The target is a helix-turn-helix protein, or possibly one domain of it.

Target sequence: MISYSAPTPDDLQRLKEQLGFSGEQMAELASVAGGSQWRKYTGGAEPRDVNIHMLFLIAARLTLSPDQLREVGEKMEEIGAIVDTARLSVMPARQRPNLKAL

Starting minibinder: SEEEITRRVVITLKKILDIYRARGETRSKAYLQYLYYYGIASDYYAALVAKAAGDAGGEFPTDDEIEKDPIAKMLSLSDDDLAAILAEAAQ

Nothing here has been tested at the bench, so all structures and changes in binding are predictions.

## Round 1: Lys14Asn/Ile40Asp/Asp43Ser/Ala46Phe

The starting binder is the first working design. Its Asp43, on helix 2, forms salt bridges with target Lys16 and Arg39, rests against Ser22 and hydrogen-bonds to the Gly23 backbone. Binder Ile40 grazes target Arg39, binder Ala46 grazes target Arg96 and Pro97, and binder Lys14 has no lasting contact.

Computed binding goes down sharply, and the variant cannot be placed reliably on the target. Losing the charge of Asp43 is a plausible cause, though simultaneous mutations cannot be judged separately.

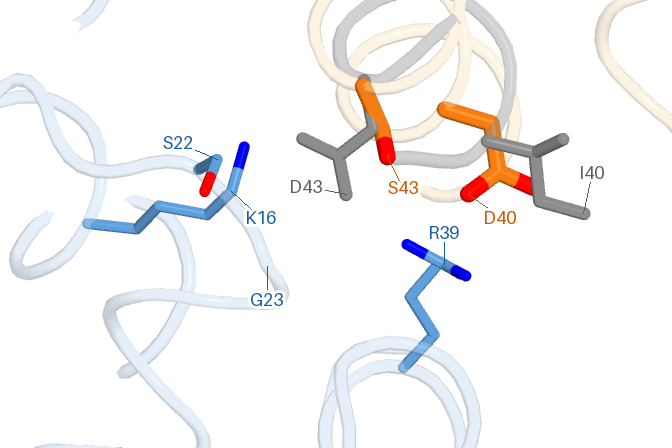
Asp43Ser and Ile40Asp overlaid on the working design's pose, with old side chains gray, new ones orange, and target Lys16, Ser22, Gly23 and Arg39 blue. These views use one predicted model apiece and draw its polar contacts as dashes; the text goes by what most predictions agree on, which may be fewer bonds.

## Round 2: Lys14Tyr/Arg21Gln/Leu32Gln/Leu35Lys

On binder helix 2, Leu32 lies against target Pro9 and Pro47 and shares a backbone hydrogen bond with Gly44, while Leu35 meets target Pro9, Gln13 and Thr42. On helix 1, Arg21 pairs with target Asp10 and Glu17, and Lys14 has no steady partner.

The variant comes out far behind in the prediction, with no dependable binding geometry. Polar side chains probably cover the target's proline rings less well than leucines do, and the lost arginine may add to the cost.

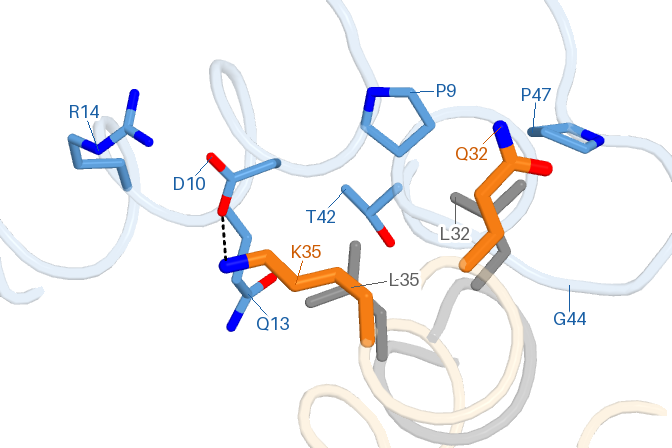
Leu35Lys and Leu32Gln near target Pro9, Gln13, Thr42, Gly44 and Pro47.

## Round 3: Tyr45His

Binder Tyr45, on helix 2, leans on Leu99 and Leu102 in the target's C-terminal tail. With histidine here, the binder underperforms in silico, and its position on the target becomes uncertain. The smaller, more polar ring is probably a poorer partner for leucines.

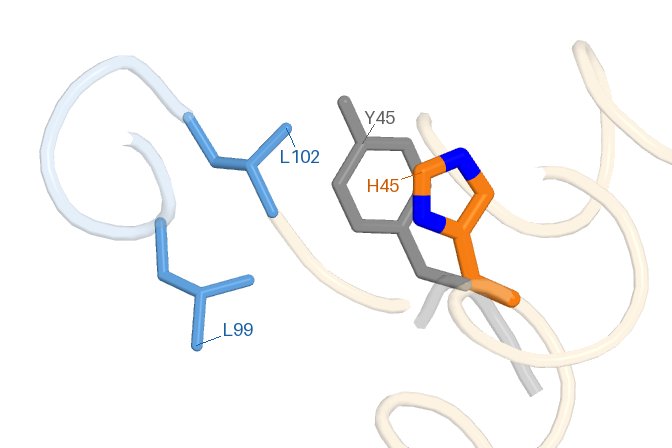
Tyr45His beside target Leu99 and Leu102.

## Round 4: Lys14Ile/Leu32Val/Tyr38Arg/Glu65Leu

Binder Lys14 lacks a steady contact, Leu32 covers the target's Pro9 and Pro47, and Tyr38 touches target Gln13. Glu65, on binder helix 3, sits against target Ser36 and forms a salt bridge with Arg39.

Computed binding goes far down, leaving no trustworthy picture of the new contacts. Valine's shorter reach and the removal of an acid beside target Arg39 could both contribute.

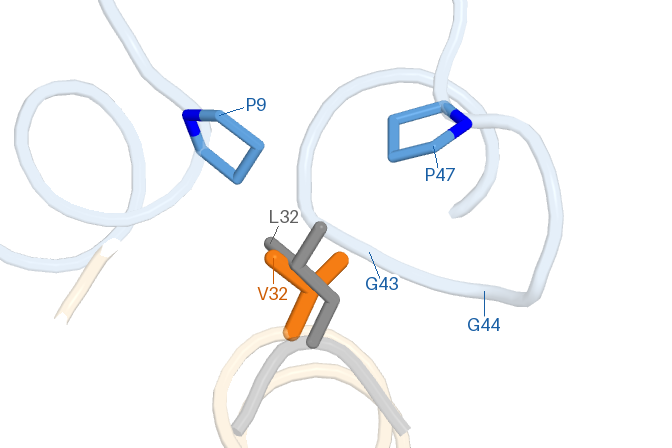
Leu32Val with target Pro9, Gly43, Gly44 and Pro47.

## Round 5: Val10Met

Val10, on binder helix 1, touches target Leu102. Methionine leaves computed binding about level and is not kept. The longer side chain reaches target Leu99 as well as Leu102, but binder Tyr45 loses its own contact with Leu102, so the gain and loss may cancel.

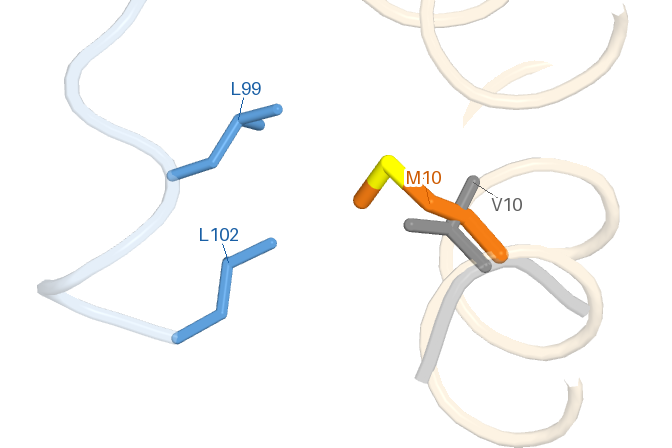
Val10Met next to target Leu99 and Leu102.

## Round 6: Arg21Tyr/Tyr36Asn/Gly39Trp/Glu65Arg

Binder Tyr36 lies across target Arg39, Gly43 and Gly44. The same target arginine is brushed by binder Gly39 and paired with binder Glu65, while binder Arg21 pairs with target Asp10 and Glu17.

This combination underperforms heavily in silico and yields no reliable complex. Tryptophan may crowd a spot where glycine needs little room, and the new Arg65 may repel target Arg39, but neither effect is isolated.

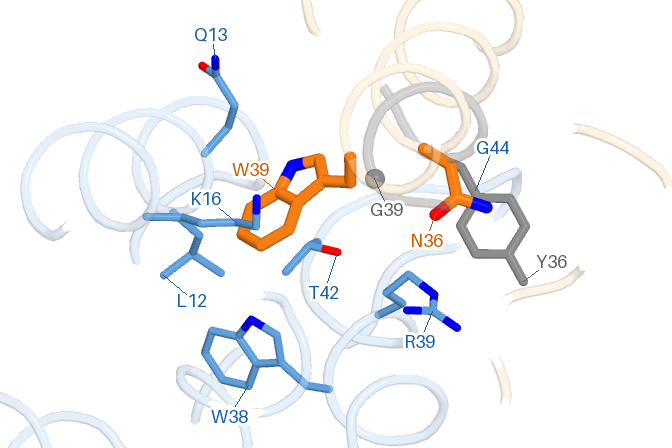
Gly39Trp and Tyr36Asn among target residues including Lys16, Trp38, Arg39 and Gly44.

## Round 7: Tyr38Ile

Binder Tyr38 rests on target Gln13 from the middle of helix 2. The isoleucine variant roughly ties in the prediction, so tyrosine stays. Ile38 only skims Gln13, while binder Ala46 gains contact with target Leu99. An aromatic ring therefore seems dispensable here.

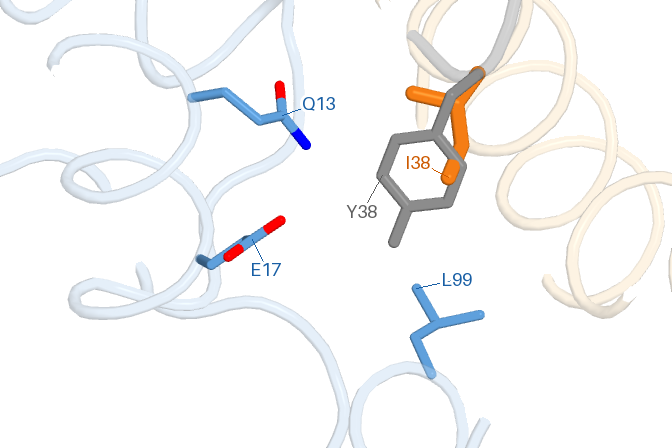
Tyr38Ile with target Gln13, Glu17 and Leu99.

## Round 8: Ser42Ala

Ser42, on binder helix 2, has only glancing contact with target Lys16 and Leu99. Computed binding hardly moves, and the mutation is set aside. Alanine still grazes Leu99, and binder Tyr38 gains a hydrogen bond to target Glu17. The serine hydroxyl apparently contributes little.

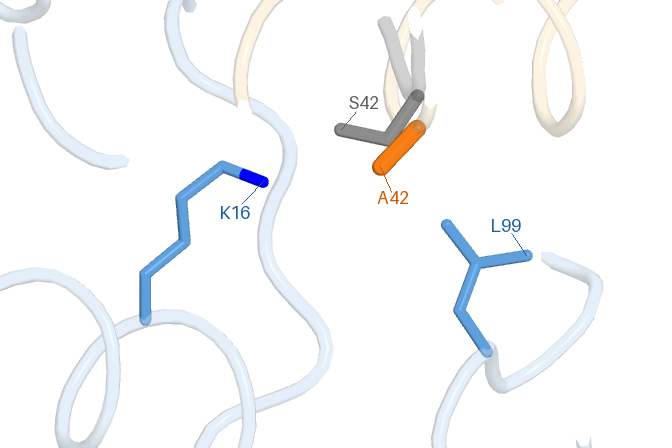
Ser42Ala near target Lys16 and Leu99.

## Round 9: Asp43Ser

This mutation from round 1 now appears alone, replacing the binder acid that links target Lys16, Arg39 and the Gly23 backbone. Computed binding goes down steeply, and no convincing placement emerges.

Serine can hydrogen-bond, but it is shorter and neutral, so it probably cannot satisfy this positively charged site. This mutation could be enough to explain round 1, although that does not show its companions to be harmless.

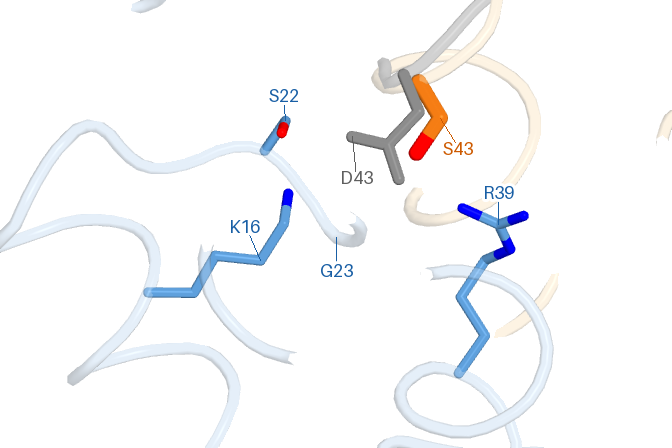
Asp43Ser superimposed on the working design's pose, with target Lys16, Ser22, Gly23 and Arg39.

## Round 10: Asp43Leu

The same binder aspartate, paired with target Lys16 and Arg39, becomes a similarly branched but nonpolar leucine. The variant comes out far behind in the prediction, with its contacts unresolved. Since neither a small polar residue nor a hydrophobic one substitutes, the negative charge is probably what matters.

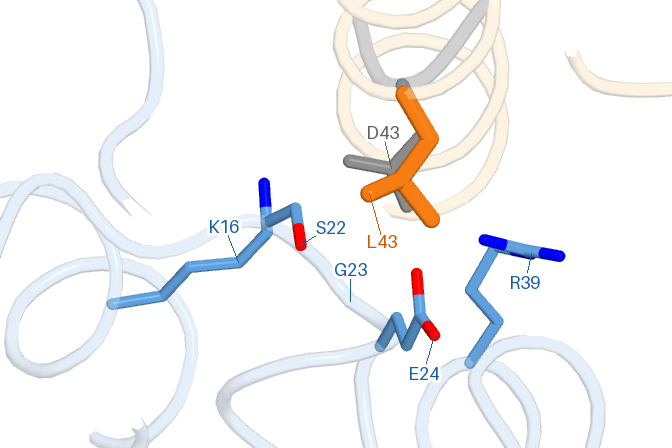
Asp43Leu overlaid on the working design's pose, near target Lys16, Gly23, Glu24 and Arg39.

## Round 11: Gly58Pro

Gly58, in the binder loop after helix 2, lightly touches target Glu24. Proline performs about equally in silico and is not carried forward. Its ring settles against target Ser22, but neither this contact nor proline's stiffer backbone seems to bring a net benefit.

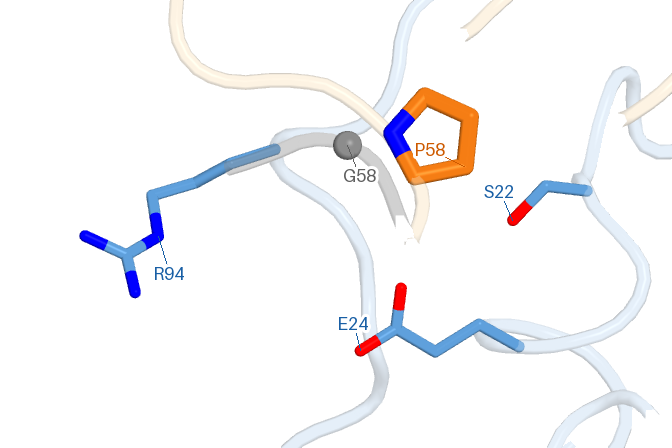
Gly58Pro with target Ser22, Glu24 and Arg94.

## Round 12: Lys29His/Leu32Phe/Asp43Ser/Ala46Leu

All these positions lie on binder helix 2. Lys29 brushes target Ala45, Leu32 covers target Pro9 and Pro47, Asp43 pairs with target Lys16 and Arg39, and Ala46 skims target Arg96 and Pro97.

The variant underperforms by a wide margin in silico and has no well-defined bound position. Asp43Ser causes a large loss by itself, so little can be learned about the other mutations.

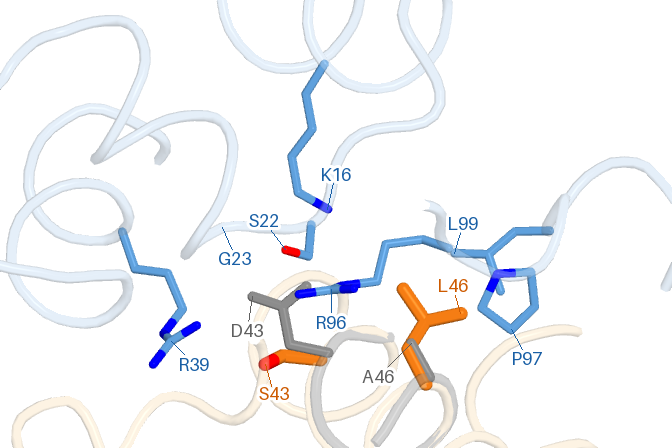
Asp43Ser and Ala46Leu laid over the working design's pose, with target residues including Lys16, Arg39, Arg96 and Pro97.

## Round 13: Arg21Asn/Tyr36Thr/Glu59Tyr/Pro61Thr

Binder Arg21 pairs with target Asp10 and Glu17, and binder Tyr36 covers target Arg39, Gly43 and Gly44. In the binder loop, Pro61 grazes target Arg39. Nearby Glu59 makes backbone-mediated hydrogen bonds with target Glu24 and Gly35, despite sitting close to the like charge of Glu24.

Computed binding goes down a long way, and the new contacts cannot be read. Shortening Arg21 and Tyr36 may remove useful interactions, and replacing proline may loosen the loop.

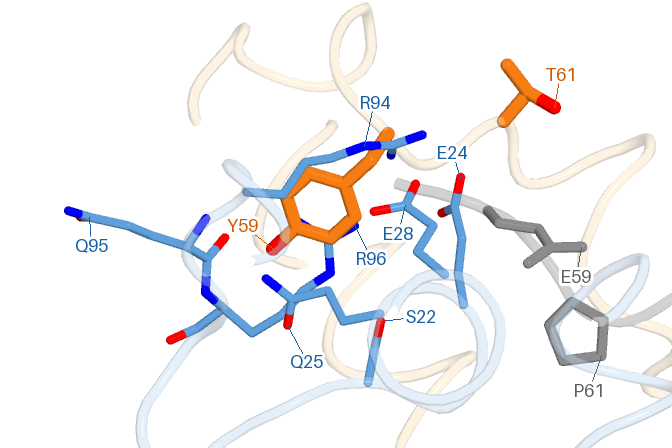
Glu59Tyr and Pro61Thr placed on the working design's pose, near target Ser22, Glu24, Gln25 and Arg94.

## Round 14: Ala46Gly/Asp64Ala/Asp69Ala/Pro70Phe

Binder Ala46 just reaches target Arg96 and Pro97. Asp64 in the binder loop, and Asp69 and Pro70 on helix 3, make no persistent contact. The variant comes out ahead in the prediction and becomes the working design.

The new residues themselves touch little: Gly46 grazes target Pro97, and Ala64 grazes target Ser36. Around them, binder Glu65 leaves target Ser36 and Arg39, and binder Glu67 moves against Ser36. Binder Tyr38 gains a hydrogen bond to target Glu17, while binder Asp63 approaches the like-charged target Glu24.

Helix 3 may be settling differently, since alanine favors helices more than aspartate does and proline tends to disrupt them. No single mutation can be given the credit.

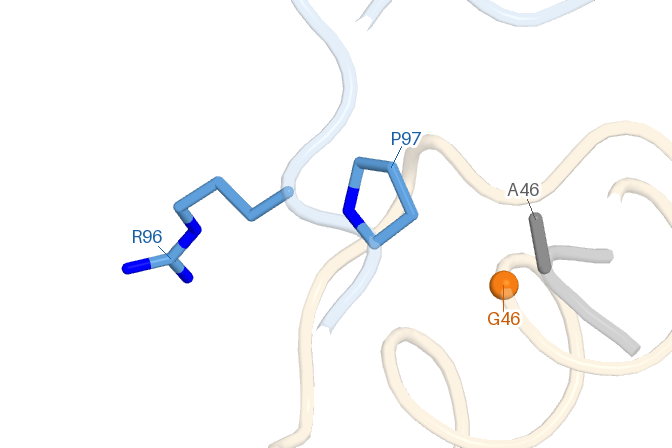
Ala46Gly beside target Arg96 and Pro97.

## Round 15: Arg7Ala/Arg21Gln/Leu32Ile/Glu59Val

In the new working design, Arg7 lies against target Leu102 and Arg21 pairs with target Asp10. Leu32 still covers target Pro9 and Pro47, and Glu59 touches target Glu24. Computed binding goes down, so these mutations are dropped.

Ala7 and Gln21 scarcely reach their former partners, whereas Ile32 keeps the leucine's contacts and adds target Gly43, and Val59 stays against Glu24. Elsewhere, binder Leu35 loses target Thr42, and binder Glu65 regains target Arg39 and replaces Glu67 at Ser36. The weakened helix 1 contacts are a likely, though unisolated, cause.

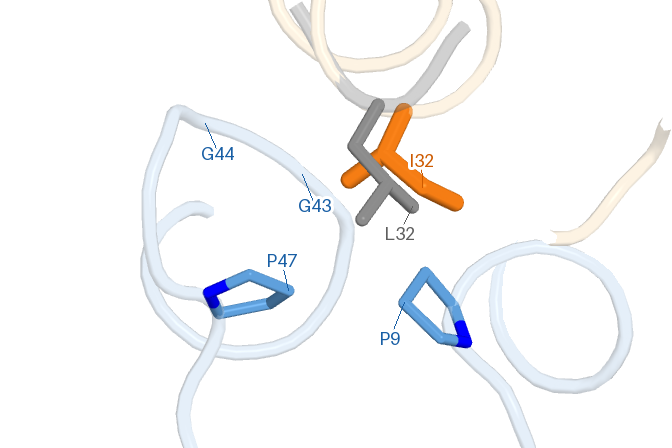
Leu32Ile against target Pro9, Gly43, Gly44 and Pro47.

## Round 16: Ile66Glu

Ile66, on binder helix 3, has no regular contact with the target. The glutamate variant strongly outperforms the working design in silico and takes its place.

Glu66 has no steady target partner either, so its own contacts do not explain the gain. The neighboring binder loop does change: Phe60 meets target Arg39, and Pro61 takes over from Glu59 against target Glu24, separating those acids. Binder Tyr38 also loses its hydrogen bond to target Glu17. The mutation may act indirectly, by favoring a loop arrangement with closer packing and less repulsion.

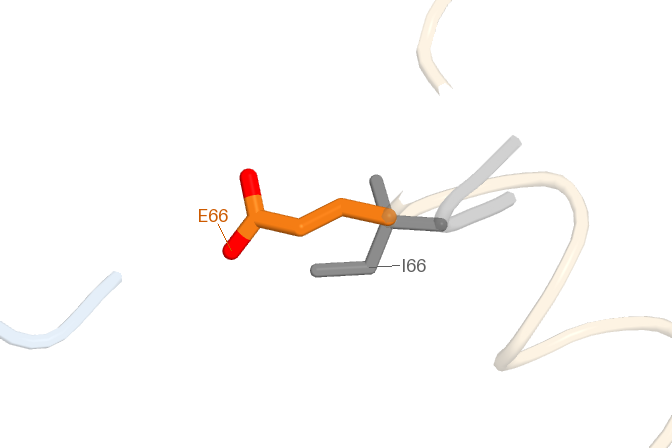
Ile66Glu, with no target residue near enough to be shown.

## Round 17: Glu67Val

Binder Glu67, on helix 3, now rests on target Ser36 and forms a salt bridge with Arg39. With valine, computed binding goes down sharply, and the mutation is discarded.

Val67 only brushes Arg39. Binder Phe60 and Pro61 lose their new contacts, and Glu59 returns to the vicinity of target Glu24. Contacts gained by binder Tyr38 and Ile40, with target Glu17 and Arg39 respectively, do not compensate. The salt bridge probably helps hold the loop in position as well.

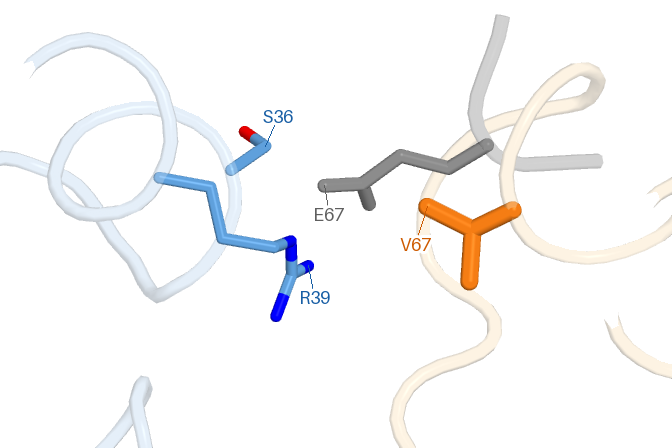
Glu67Val with target Ser36 and Arg39.

## The resulting design

The best design overall comes from round 16. It carries Ala46Gly/Asp64Ala/Ile66Glu/Asp69Ala/Pro70Phe and comes out far ahead of the start in the prediction, with a confidently modelled interface.

Final sequence: SEEEITRRVVITLKKILDIYRARGETRSKAYLQYLYYYGIASDYYGALVAKAAGDAGGEFPTDAEEEKAFIAKMLSLSDDDLAAILAEAAQ

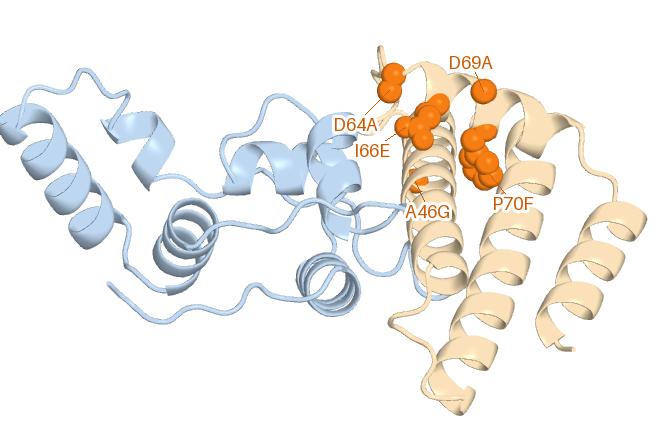
The whole final complex, with the target pale blue, the binder pale orange and side chains that differ from the start as orange spheres.

## What this target wants

The predictions favor acids facing the target's basic residues. Binder Asp43 pairs with target Lys16, Arg39 and, in the final design, Lys100, while binder Glu67 also engages Arg39. Single mutations support the importance of both positions.

They also favor hydrophobic cover for the target's tail, where binder position 45 does better with tyrosine than histidine and position 10 accepts valine or methionine. Binder Leu32 and Leu35 around target Pro9, Tyr36 on target Arg39, Arg7 on target Leu102 and Arg21 opposite target Asp10 all look worth keeping, though that evidence comes only from combined mutations. Binder positions 38 and 42 tolerate isoleucine and alanine, respectively, without gain.

Beyond the direct contacts, the predictions favor Glu66 and the round 14 mutations as a group, with binder Phe60 resting on target Arg39 and Pro61 on target Glu24. They argue against neutralizing binder position 43 or 67 and, more tentatively, against polar replacements for Leu32 and Leu35 or pressing binder Glu59 against target Glu24.